# Antibody recognition of a Nocardia NTF2-family protein: the VH and VL contact surface

## The starting complex

The target is a nuclear transport factor 2 family protein from Nocardia, and the sequence used here may be one domain of it. The binder is an antibody Fv. Everything reported below, structures and binding effects alike, is calculated; none of it is an experimental result. Residues are numbered sequentially along each chain as shown.

Target sequence: MNYGKAVTAAEAYLKAIDGDDPQRVVDLFADEFTWEDPVGSEPLSDKTVLHQRYASAAGGIRVIQSGPIRGSHGNAAAAPFEFELRLEALGGPKRVRVVNIFTVNDAGLITSMKAYWSPEDIQDI

Starting Fv, VH and VL: VH: QVQLVESGGGVVQPGRSLRLSCASSGFTDNPPDMHWVRQPPGKGLEWVAFILFFLDLKYYSDSVKGRFTISRDNSKNTVYLQMNSLRAEDTALYYCARPSGKYSEITGLYYWGQGTLVTVSS VL: EIVLTQSPSSLSASVQDRVTITCRASQVIDDRLAWFQQKPGKAPKLLIYAASTLQSGVPSRFRGSGSGTDFTLTISSLQPEDFATYYCQQNFSPELTFGGGTKVDIK

The two are predicted to dock like this:
Amino acid sequence: MNYGKAVTAAEAYLKAIDGDDPQRVVDLFADEFTWEDPVGSEPLSDKTVLHQRYASAAGGIRVIQSGPIRGSHGNAAAAPFEFELRLEALGGPKRVRVVNIFTVNDAGLITSMKAYWSPEDIQDI
Amino acid sequence: QVQLVESGGGVVQPGRSLRLSCASSGFTDNPPDMHWVRQPPGKGLEWVAFILFFLDLKYYSDSVKGRFTISRDNSKNTVYLQMNSLRAEDTALYYCARPSGKYSEITGLYYWGQGTLVTVSS
Amino acid sequence: EIVLTQSPSSLSASVQDRVTITCRASQVIDDRLAWFQQKPGKAPKLLIYAASTLQSGVPSRFRGSGSGTDFTLTISSLQPEDFATYYCQQNFSPELTFGGGTKVDIK
């Protein structure tokens, strides 16, 4: 039973994306993982590609609200949160509301991240 | 050599579909966002679609919204433009274009392919 | 949609002339404007971004100016290789738009 490990991983993820070092995000993931953002897109399972994704947004993400992170029986946690996304390609800043589902291994490393959002969850600010 | 190569253009009848590809190679920086830009013969440049590299976030011009879909293949350095319900006014040379790789600074659309021609005629 | 109105739509000029092209945006876009050069059969070439920043490798005779809604591209001494069509383009929004173009022909 990994009650606290999935919640701890989710908290570490939110803190890491709020920073400017994509490696801090990647280091939270197990060697074998899936990353799906949003759910329905092609999953990633390559840490080099994952690093490139977070590097492209490094310094442009600010977590502005997090809901209570919920763990359960087993190795998963649900993390509702909102963040600002400030990237030159987007022009003005966006506010994104999302729920991430994290699954971890016995070491507390993320083996699956699934992000739930749609275009209606993206707002100009 | 840094290179963008479009492919998949051709002659099709109105109402049909066509899928364009934009293959990129030789880039040593983080993959940036990708745009499709078209140019009807003898006319000016018209932006078509955009995909953000960080997330699967997409934007479309009003003239193609609901008919065209931009997508990216995670296992390849390729961006696609699926064009459905094609119309005569979609006839154009289709370019893909991207910035020079800095995501935190505007550098404009520095890299362009040579384009792939789409002709929609009855 | 942010509309860019370019003027003139065409002009004729001689080598060594000073050429001025204007671009007006339908709303304030700060400095989020680029200028492109396009020759027949070629892809557009970026000249200027952020209204006034000259792209590496572009000759210094090209100059961009303006901010807000009114922008200008100036070629201080026109050269034979400068006969082309010029476009402005805004990136204030991810939904980019281009001006209608300005064709610069030899007189």
């Amino acid at each position: 039973m990994n009650y606290g490990k999935a919640v701890t991983a989710a908290e570490a993820y939110l803190k890491a994306i709020d920073g400017d070092d994509p490696q801090r995000v990647v280091d939270l993931f197990a060697d074998e993982f899936t990353w799906e953002d949003p759910v329905g897109s092609e999953p990633l399972s390559d840490k080099t590609v994952l690093h490139q994704r977070y590097a492209s947004a490094a310094g442009g993400i600010r977590v502005i609200q997090s809901g209570p992170i919920r763990g359960s029986h087993g190795n998963a946690a649900a993390a509702p949160f909102e963040f600002e996304l400030r990237l030159e390609a987007l022009g003005g800043p966006k506010r994104v509301r999302v729920v991430n589902i994290f699954t971890v291994n016995d070491a507390g490393l993320i083996t699956s991240m699934k992000a739930y959002w749609s275009p209606e969850d993206i707002q100009d600010i | 050599q840094v290179q963008l190569v479009e492919s998949g253009g051709g002659v099709v009848q109105p109402g049909r579909s066509l899928r364009l590809s934009c293959a990129s190679s030789g880039f040593t920086d983080n993959p940036p966002d990708m745009h499709w830009v078209r140019q009807p013969p003898g006319k000016g440049l018209e932006w078509v679609a955009f995909i953000l590299f960080f997330l699967d976030l997409k934007y479309y011009s009003d003239s193609v919204k609901g008919r065209f879909t931009i997508s990216r293949d995670n296992s390849k350095n390729t961006v696609y433009l699926q064009m459905n319900s094609l119309r005569a006014e979609d006839t154009a040379l289709y370019y893909c274009a991207r910035p020079s790789g800095k995501y935190s600074e505007i550098t404009g659309l520095y890299y362009w392919g040579q384009g792939t021609l789409v002709t929609v005629s009855s | 949609e942010i509309v860019l109105t370019q003027s003139p739509s065409s002009l004729s000029a001689s080598v060594q002339d000073r050429v001025t092209i204007t671009c007006r945006a339908s709303q304030v876009i700060d400095d989020r404007l680029a200028w492109f050069q396009q020759k027949p059969g070629k892809a557009p070439k970026l000249l200027i971004y952020a209204a006034s920043t000259l792209q590496s490798g572009v000759p210094s005779r090209f100059r961009g100016s303006g901010s807000g809604t009114d922008f200008t591209l100036t070629i201080s001494s026109l050269q034979p290789e400068d006969f082309a069509t010029y476009y402005c383009q805004q990136n204030f929004s991810p939904e980019l738009t281009f001006g209608g173009g300005t064709k610069v022909d030899i007189k």

In the starting model, VH makes most of the contacts. Its CDR-H2 lies across a largely hydrophobic surface of the target. F54 packs against R53, Y54, A57, I61 and L85 of the target, F53 rests on the target's Q52, R53 and S56, and L52 covers its L87 and L90. Further along the loop, L55 meets the target's D37 and W117, D56 meets S41, and L57 meets I122. In CDR-H3, Y103 packs on the target's A55, S56 and A58 and hydrogen-bonds to the backbone of A55, while I106 packs on E88. VL contributes a smaller edge: R32 forms a salt bridge with the target's E88, and P94 packs on its L90.

## The CDR-H2 tip, CDR-H3 and the VL edge

The variant VH F54I/VL F92T is predicted to be neutral, so the running best stays as it is. I54 keeps contact with the target's R53 and L85 but no longer packs on Y54, A57 or I61. In CDR-L3, F92 only grazes the target's G91 and G92, and T92 is just as peripheral. Isoleucine is still a sizeable hydrophobic side chain, which may be why the exchange is tolerated.

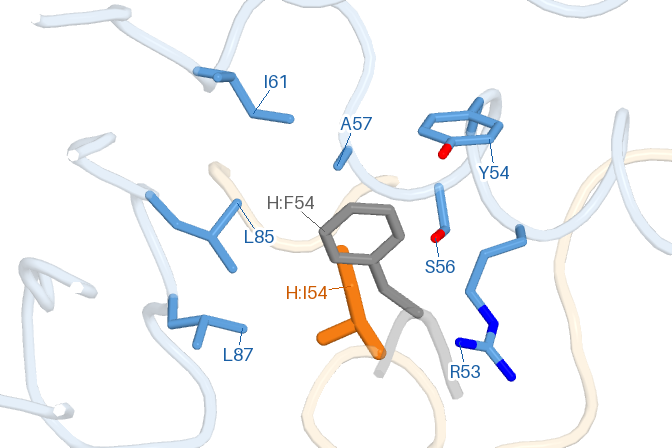
Close-up of VH F54I, with the old side chain in gray, the new one in orange and target residues including R53, A57, I61 and L85 in blue. These views use one predicted model apiece and draw its polar contacts as dashes; a bond that most other predictions lack is treated as absent in the text.

In the variant VH L55M/Y103S, both replacements are in VH, and together they are expected to enhance affinity. Both are carried into a new running best. M55 still packs on the target's W117, though not on D37. Y103 gives up its ring contacts and its hydrogen bond to A55; S103 instead forms backbone-to-backbone hydrogen bonds with the target's S56, E88 and A89 and packs on L87. The small serine probably lets the two backbones come closer, but the benefit cannot be assigned to either replacement alone.

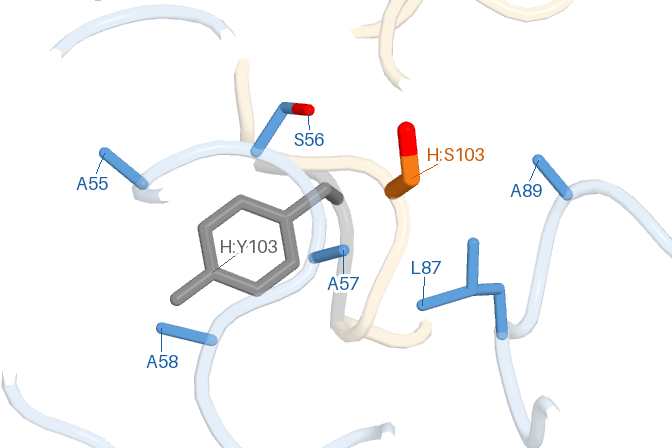
Close-up of VH Y103S beside the target's A55, S56, A58, L87 and A89.

The variant VH F54Y/VL R32G is predicted to impair binding severely, and neither replacement is kept. Y54 retains every target contact of F54 and adds one with R53, so the contacts at this position do not account for the loss. At VL position 32, the salt bridge with the target's E88 and the hydrogen bond to the backbone of G91 both vanish, and G32 puts nothing in their place. The loss of both charge and bulk there is a plausible cause, though the added hydroxyl of Y54 may also matter.

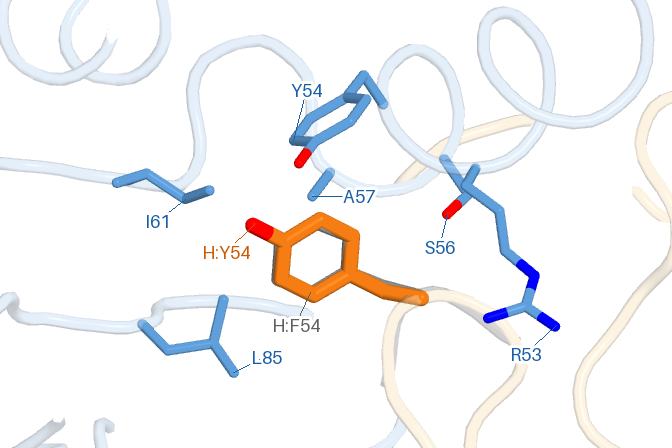
Close-up of VH F54Y among the target's R53, Y54, A57, I61 and L85.

The variant VH D56N/VL F92K is expected to reduce affinity, and the running best is retained. D56 lightly touches the target's P38 and W117; N56 grazes these and also D37, S41 and R53. K92 remains at the margin, near L90, G91 and G92. Elsewhere, S103 loses its packing on the target's L87 and its backbone hydrogen bond with E88. The direct contacts of the two new residues do not explain the result.

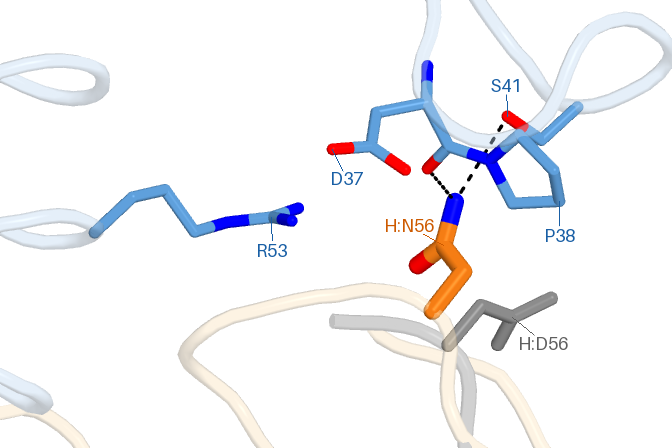
Close-up of VH D56N near the target's D37, P38, S41 and R53.

The variant VH F54V/E105D is predicted to be strongly deleterious, and it is set aside. V54 touches the target's R53 and A57 but loses Y54, I61 and L85. E105 sits lightly against the target's E88, as does D105. The likeliest reason is size: valine seems too small to fill the space that phenylalanine occupies, and unlike isoleucine it does not keep contact with L85.

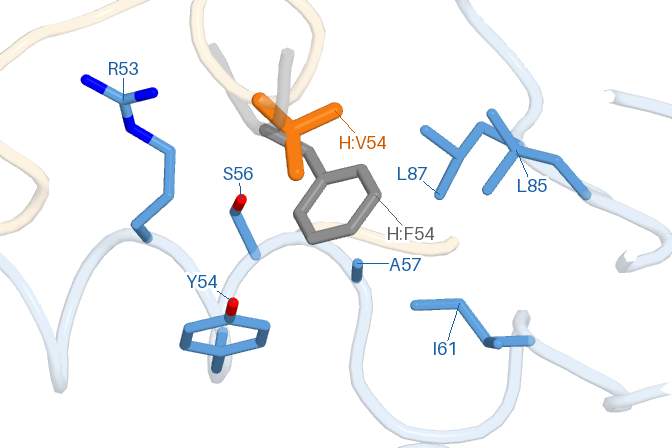
Close-up of VH F54V beside the target's R53, A57, I61 and L85.

## The CDR-H3 loop and its neighbours

The variant VH S103F/I106P is expected to hurt binding, so S103 and I106 both remain. F103 packs on the target's S56 and A58, but the backbone hydrogen bonds that S103 makes with S56, E88 and A89 are gone, as is its packing on L87. P106 only skims E88, where I106 packs. A bulky ring at position 103 may hold the loop's backbone away from the target, although the proline could contribute as well.

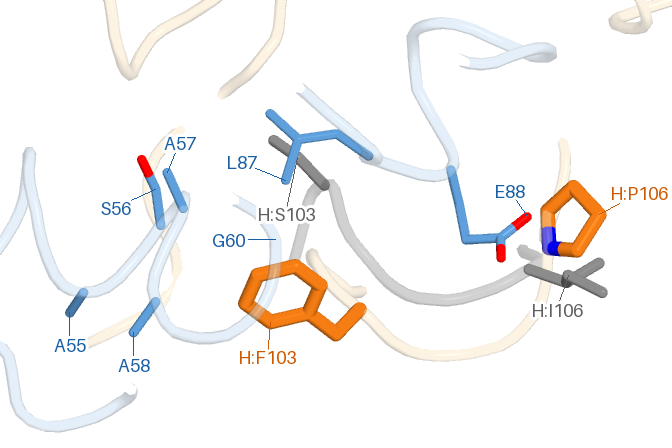
Close-up of VH S103F/I106P near the target's S56, A58, L87 and E88, with the old binder laid onto the new pose.

For the variant VH S104V/VL R32Y, no real change in affinity is predicted, and the running best stands. V104 has no steady target contact, whereas S104 lightly touches S56, A58, L87 and E88. Y32 gives up the salt bridge with the target's E88 but packs on G91 and G92. The aromatic ring may therefore compensate for the lost charge, something a glycine at this position cannot do.

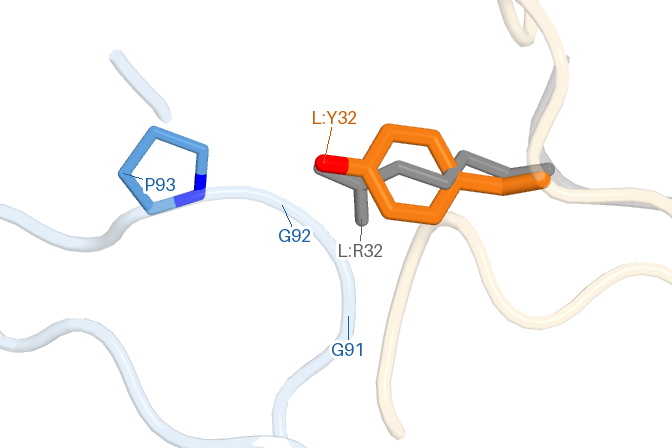
Close-up of VL R32Y over the target's G91, G92 and P93, with the old binder laid onto the new pose.

The variant VH F53Y/I106N is predicted to be neutral, and neither replacement is adopted. Y53 keeps the packing of F53 on the target's Q52 and R53 and its backbone hydrogen bond to R53, and also reaches S56. N106 packs on the target's E88 as I106 does. Tyrosine preserves the aromatic ring, which is probably why this position accepts it.

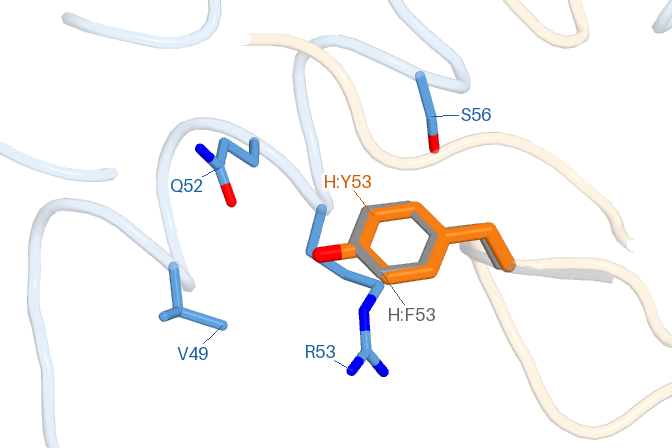
Close-up of VH F53Y against the target's Q52, R53 and S56.

## The CDR-H2 base and the CDR-L3 tip

The variant VH L52E/L57H/Y59P is expected to reduce affinity greatly, and all three replacements are dropped. In the running best, L52 packs on the target's L87 and L90, L57 packs on L90 and I122, and Y59 lies lightly against L90 and K94. With the replacements in place, the model no longer settles on a trustworthy arrangement of the complex, so no new contacts can be read. Placing a charged glutamate and a polar histidine against hydrophobic target residues is a likely part of the problem, but the share of each replacement is unknown.

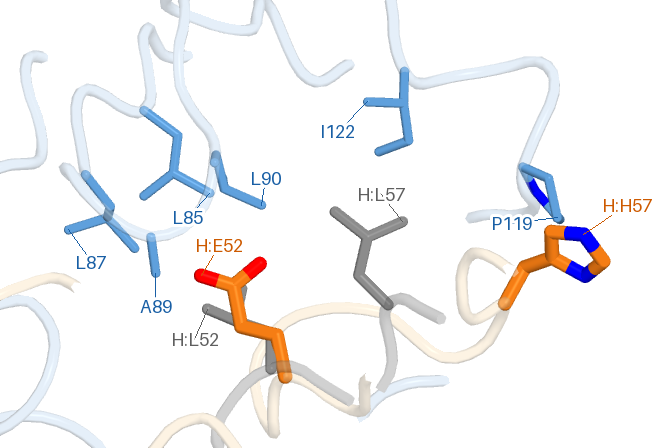
Close-up of VH L57H/L52E near the target's L87, L90 and I122, with the variant laid onto the earlier design's pose.

The variant VH F53D/VL P94W is predicted to be strongly deleterious, leaving the running best unchanged. D53 keeps the backbone hydrogen bond to the target's R53 but loses the packing on Q52 and R53. W94 leaves L90, packs on the target's K94 and I122 and hydrogen-bonds to D124. Losing the aromatic ring at position 53 may cost more than these new VL contacts return, but the two effects are not separated.

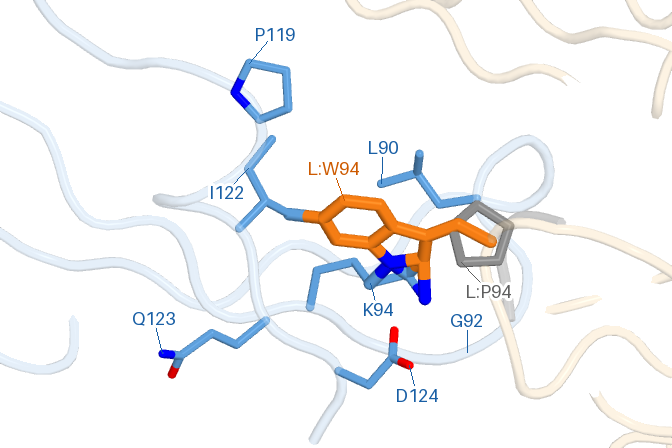
Close-up of VL P94W near the target's L90, K94, I122 and D124, with the old binder laid onto the new pose.

## CDR-H3 beside E88

The variant VH S104T/I106L is predicted to improve binding, and both replacements pass into a new running best. T104 packs on the target's A57 and L87, which S104 only grazes. L106 packs on E88 just as I106 does. Threonine is slightly larger than serine yet still polar, which may suit this spot, though leucine's part in the gain remains open.

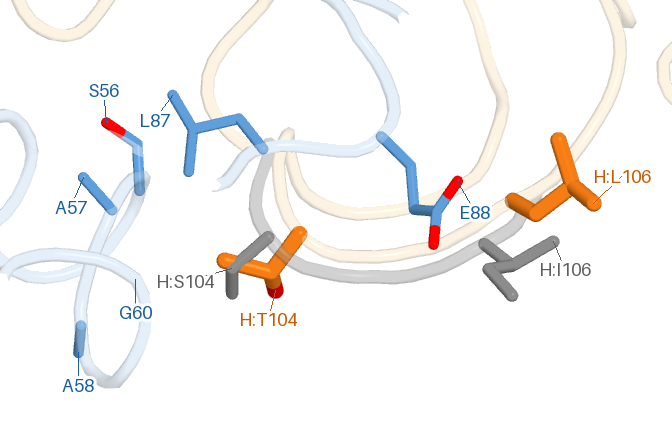
Close-up of VH S104T/I106L near the target's A57, L87 and E88.

The variant VH S103V/L106P is expected to impair binding severely, and S103 and L106 are kept. V103 packs on the target's S56 and L87 and retains the backbone hydrogen bond with E88, but loses the one with A89. P106 merely brushes E88, and T104 no longer packs on A57. The bulkier valine may disturb the close backbone pairing, yet the proline is an equally possible source of the loss.

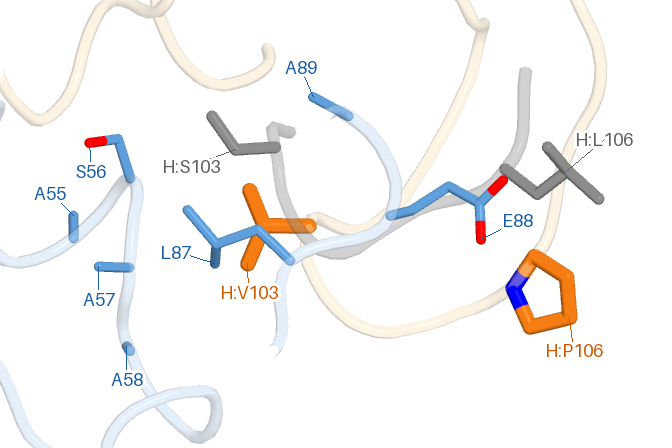
Close-up of VH S103V/L106P near the target's S56, L87, E88 and A89.

## The border between CDR-H3 and VL

The variant VH L106P/VL R32Y/F92R is predicted to be beneficial, and all three replacements enter the new running best. P106 now packs on the target's G91 instead of E88. Y32 exchanges the salt bridge with E88 for packing on G91 and G92. The backbone of R92 hydrogen-bonds with the backbone of G92 and also to K94, where F92 makes only light contact. The aromatic ring of Y32 and the compact proline plausibly suit the glycine stretch, but the gain belongs to the three replacements together.

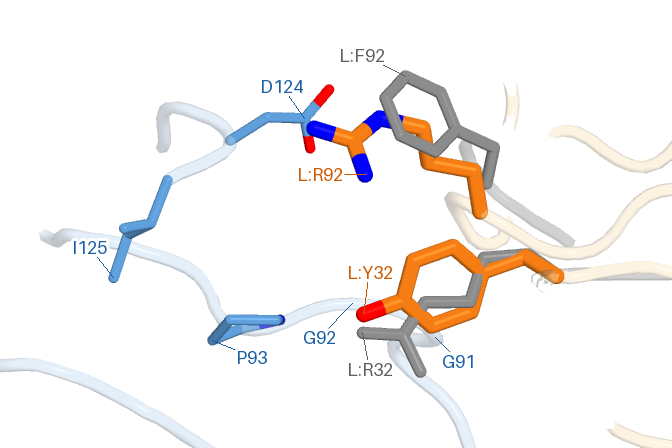
Close-up of VL F92R/R32Y near the target's G91, G92 and D124, with the old binder laid onto the new pose.

The variant VH T107S/VL R92Y is expected to hurt binding, so T107 and R92 stay. S107 keeps the hydrogen bond to the target's E88 and also packs on it. Y92 retains the backbone pairing with G92 but loses the hydrogen bond to K94, and the neighbouring VL S93 loses its hydrogen bonds to K94 and D124. This loss of polar contacts along the VL edge is the most visible explanation.

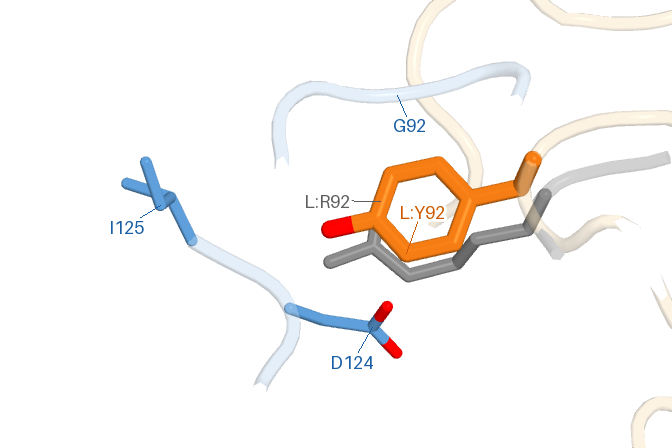
Close-up of VL R92Y beside the target's G92, D124 and I125.

## CDR-H1 and CDR-H2 together

The variant VH H35W/F54E/L57V is predicted to be strongly deleterious, and none of its replacements is retained. W35 packs on the target's A89, where H35 has no steady contact. E54 hydrogen-bonds to S56 and packs on S56, A57 and L87, but abandons R53, Y54, I61 and L85. V57 still meets W117 but not I122. A negative charge in place of an aromatic ring probably suits this hydrophobic region poorly, though the other two replacements may add to the harm.

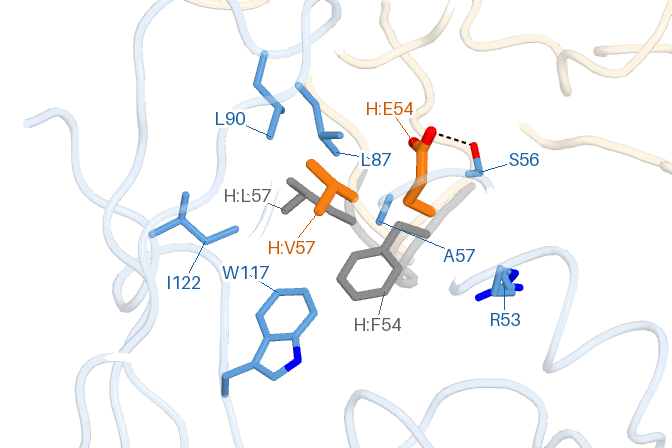
Close-up of VH F54E/L57V near the target's R53, A57, L87, W117 and I122.

The variant VH N30P/D56N is expected to reduce affinity, and the running best keeps N30 and D56. P30 packs on the target's S56, as N30 does. D56 pairs backbone to backbone with D37 and packs on S41; the side chain of N56 instead hydrogen-bonds to the backbone of D37 and to R53. Since these contacts look no poorer, they do not explain the loss.

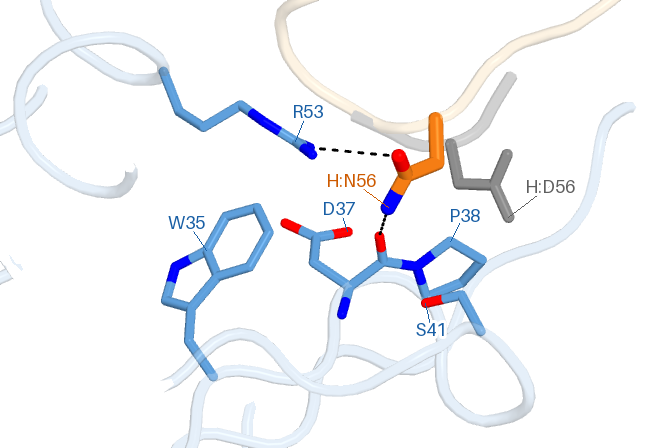
Close-up of VH D56N near the target's D37, S41 and R53.

## The final design

The overall best design is the running best that carries L55M, Y103S, S104T and I106P in VH, with R32Y and F92R in VL. It is predicted to bind far better than the starting Fv.

Final Fv, VH and VL: VH: QVQLVESGGGVVQPGRSLRLSCASSGFTDNPPDMHWVRQPPGKGLEWVAFILFFMDLKYYSDSVKGRFTISRDNSKNTVYLQMNSLRAEDTALYYCARPSGKSTEPTGLYYWGQGTLVTVSS VL: EIVLTQSPSSLSASVQDRVTITCRASQVIDDYLAWFQQKPGKAPKLLIYAASTLQSGVPSRFRGSGSGTDFTLTISSLQPEDFATYYCQQNRSPELTFGGGTKVDIK

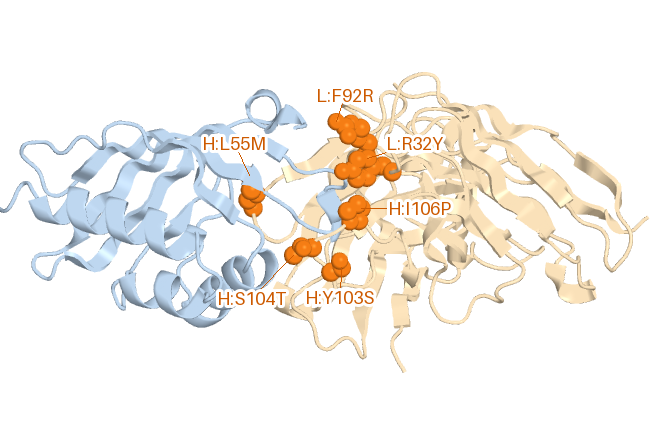
The whole final complex, with the target in pale blue, the binder in pale orange and the side chains that differ from the start shown as orange spheres.

## What this target wants from a binder

The predictions favor a hydrophobic CDR-H2 as the core of the interface. At VH 54, phenylalanine is the safest choice: isoleucine appears tolerable, while the variants with tyrosine, valine or glutamate all fare much worse, each alongside other replacements. VH 53 seems to need an aromatic ring, either phenylalanine or tyrosine, and aspartate is best avoided. Leucines at VH 52 and 57 cover the target's L87, L90, W117 and I122, and polar or charged substitutes there are a poor prospect. Aspartate is preferred at VH 56, since both variants with asparagine are predicted to be weaker, for reasons the contacts leave unclear.

In CDR-H3, the predictions favor a small serine at VH 103, where the backbone can pair with the target; variants with phenylalanine or valine do worse. Threonine at VH 104 appears in a favorable pair. Proline at VH 106 depends on its company: it accompanies losses beside F103 or V103, but a gain beside Y32 and R92.

On the VL side, position 32 should offer either a charge for the target's E88 or an aromatic ring for G91 and G92, not a bare glycine. Arginine at VL 92 belongs to the best combination, with its backbone meeting G92 and K94, whereas lysine and tyrosine occur in weaker variants. Proline at VL 94 keeps its contact with L90, and the one variant with tryptophan there gives no reason to change it.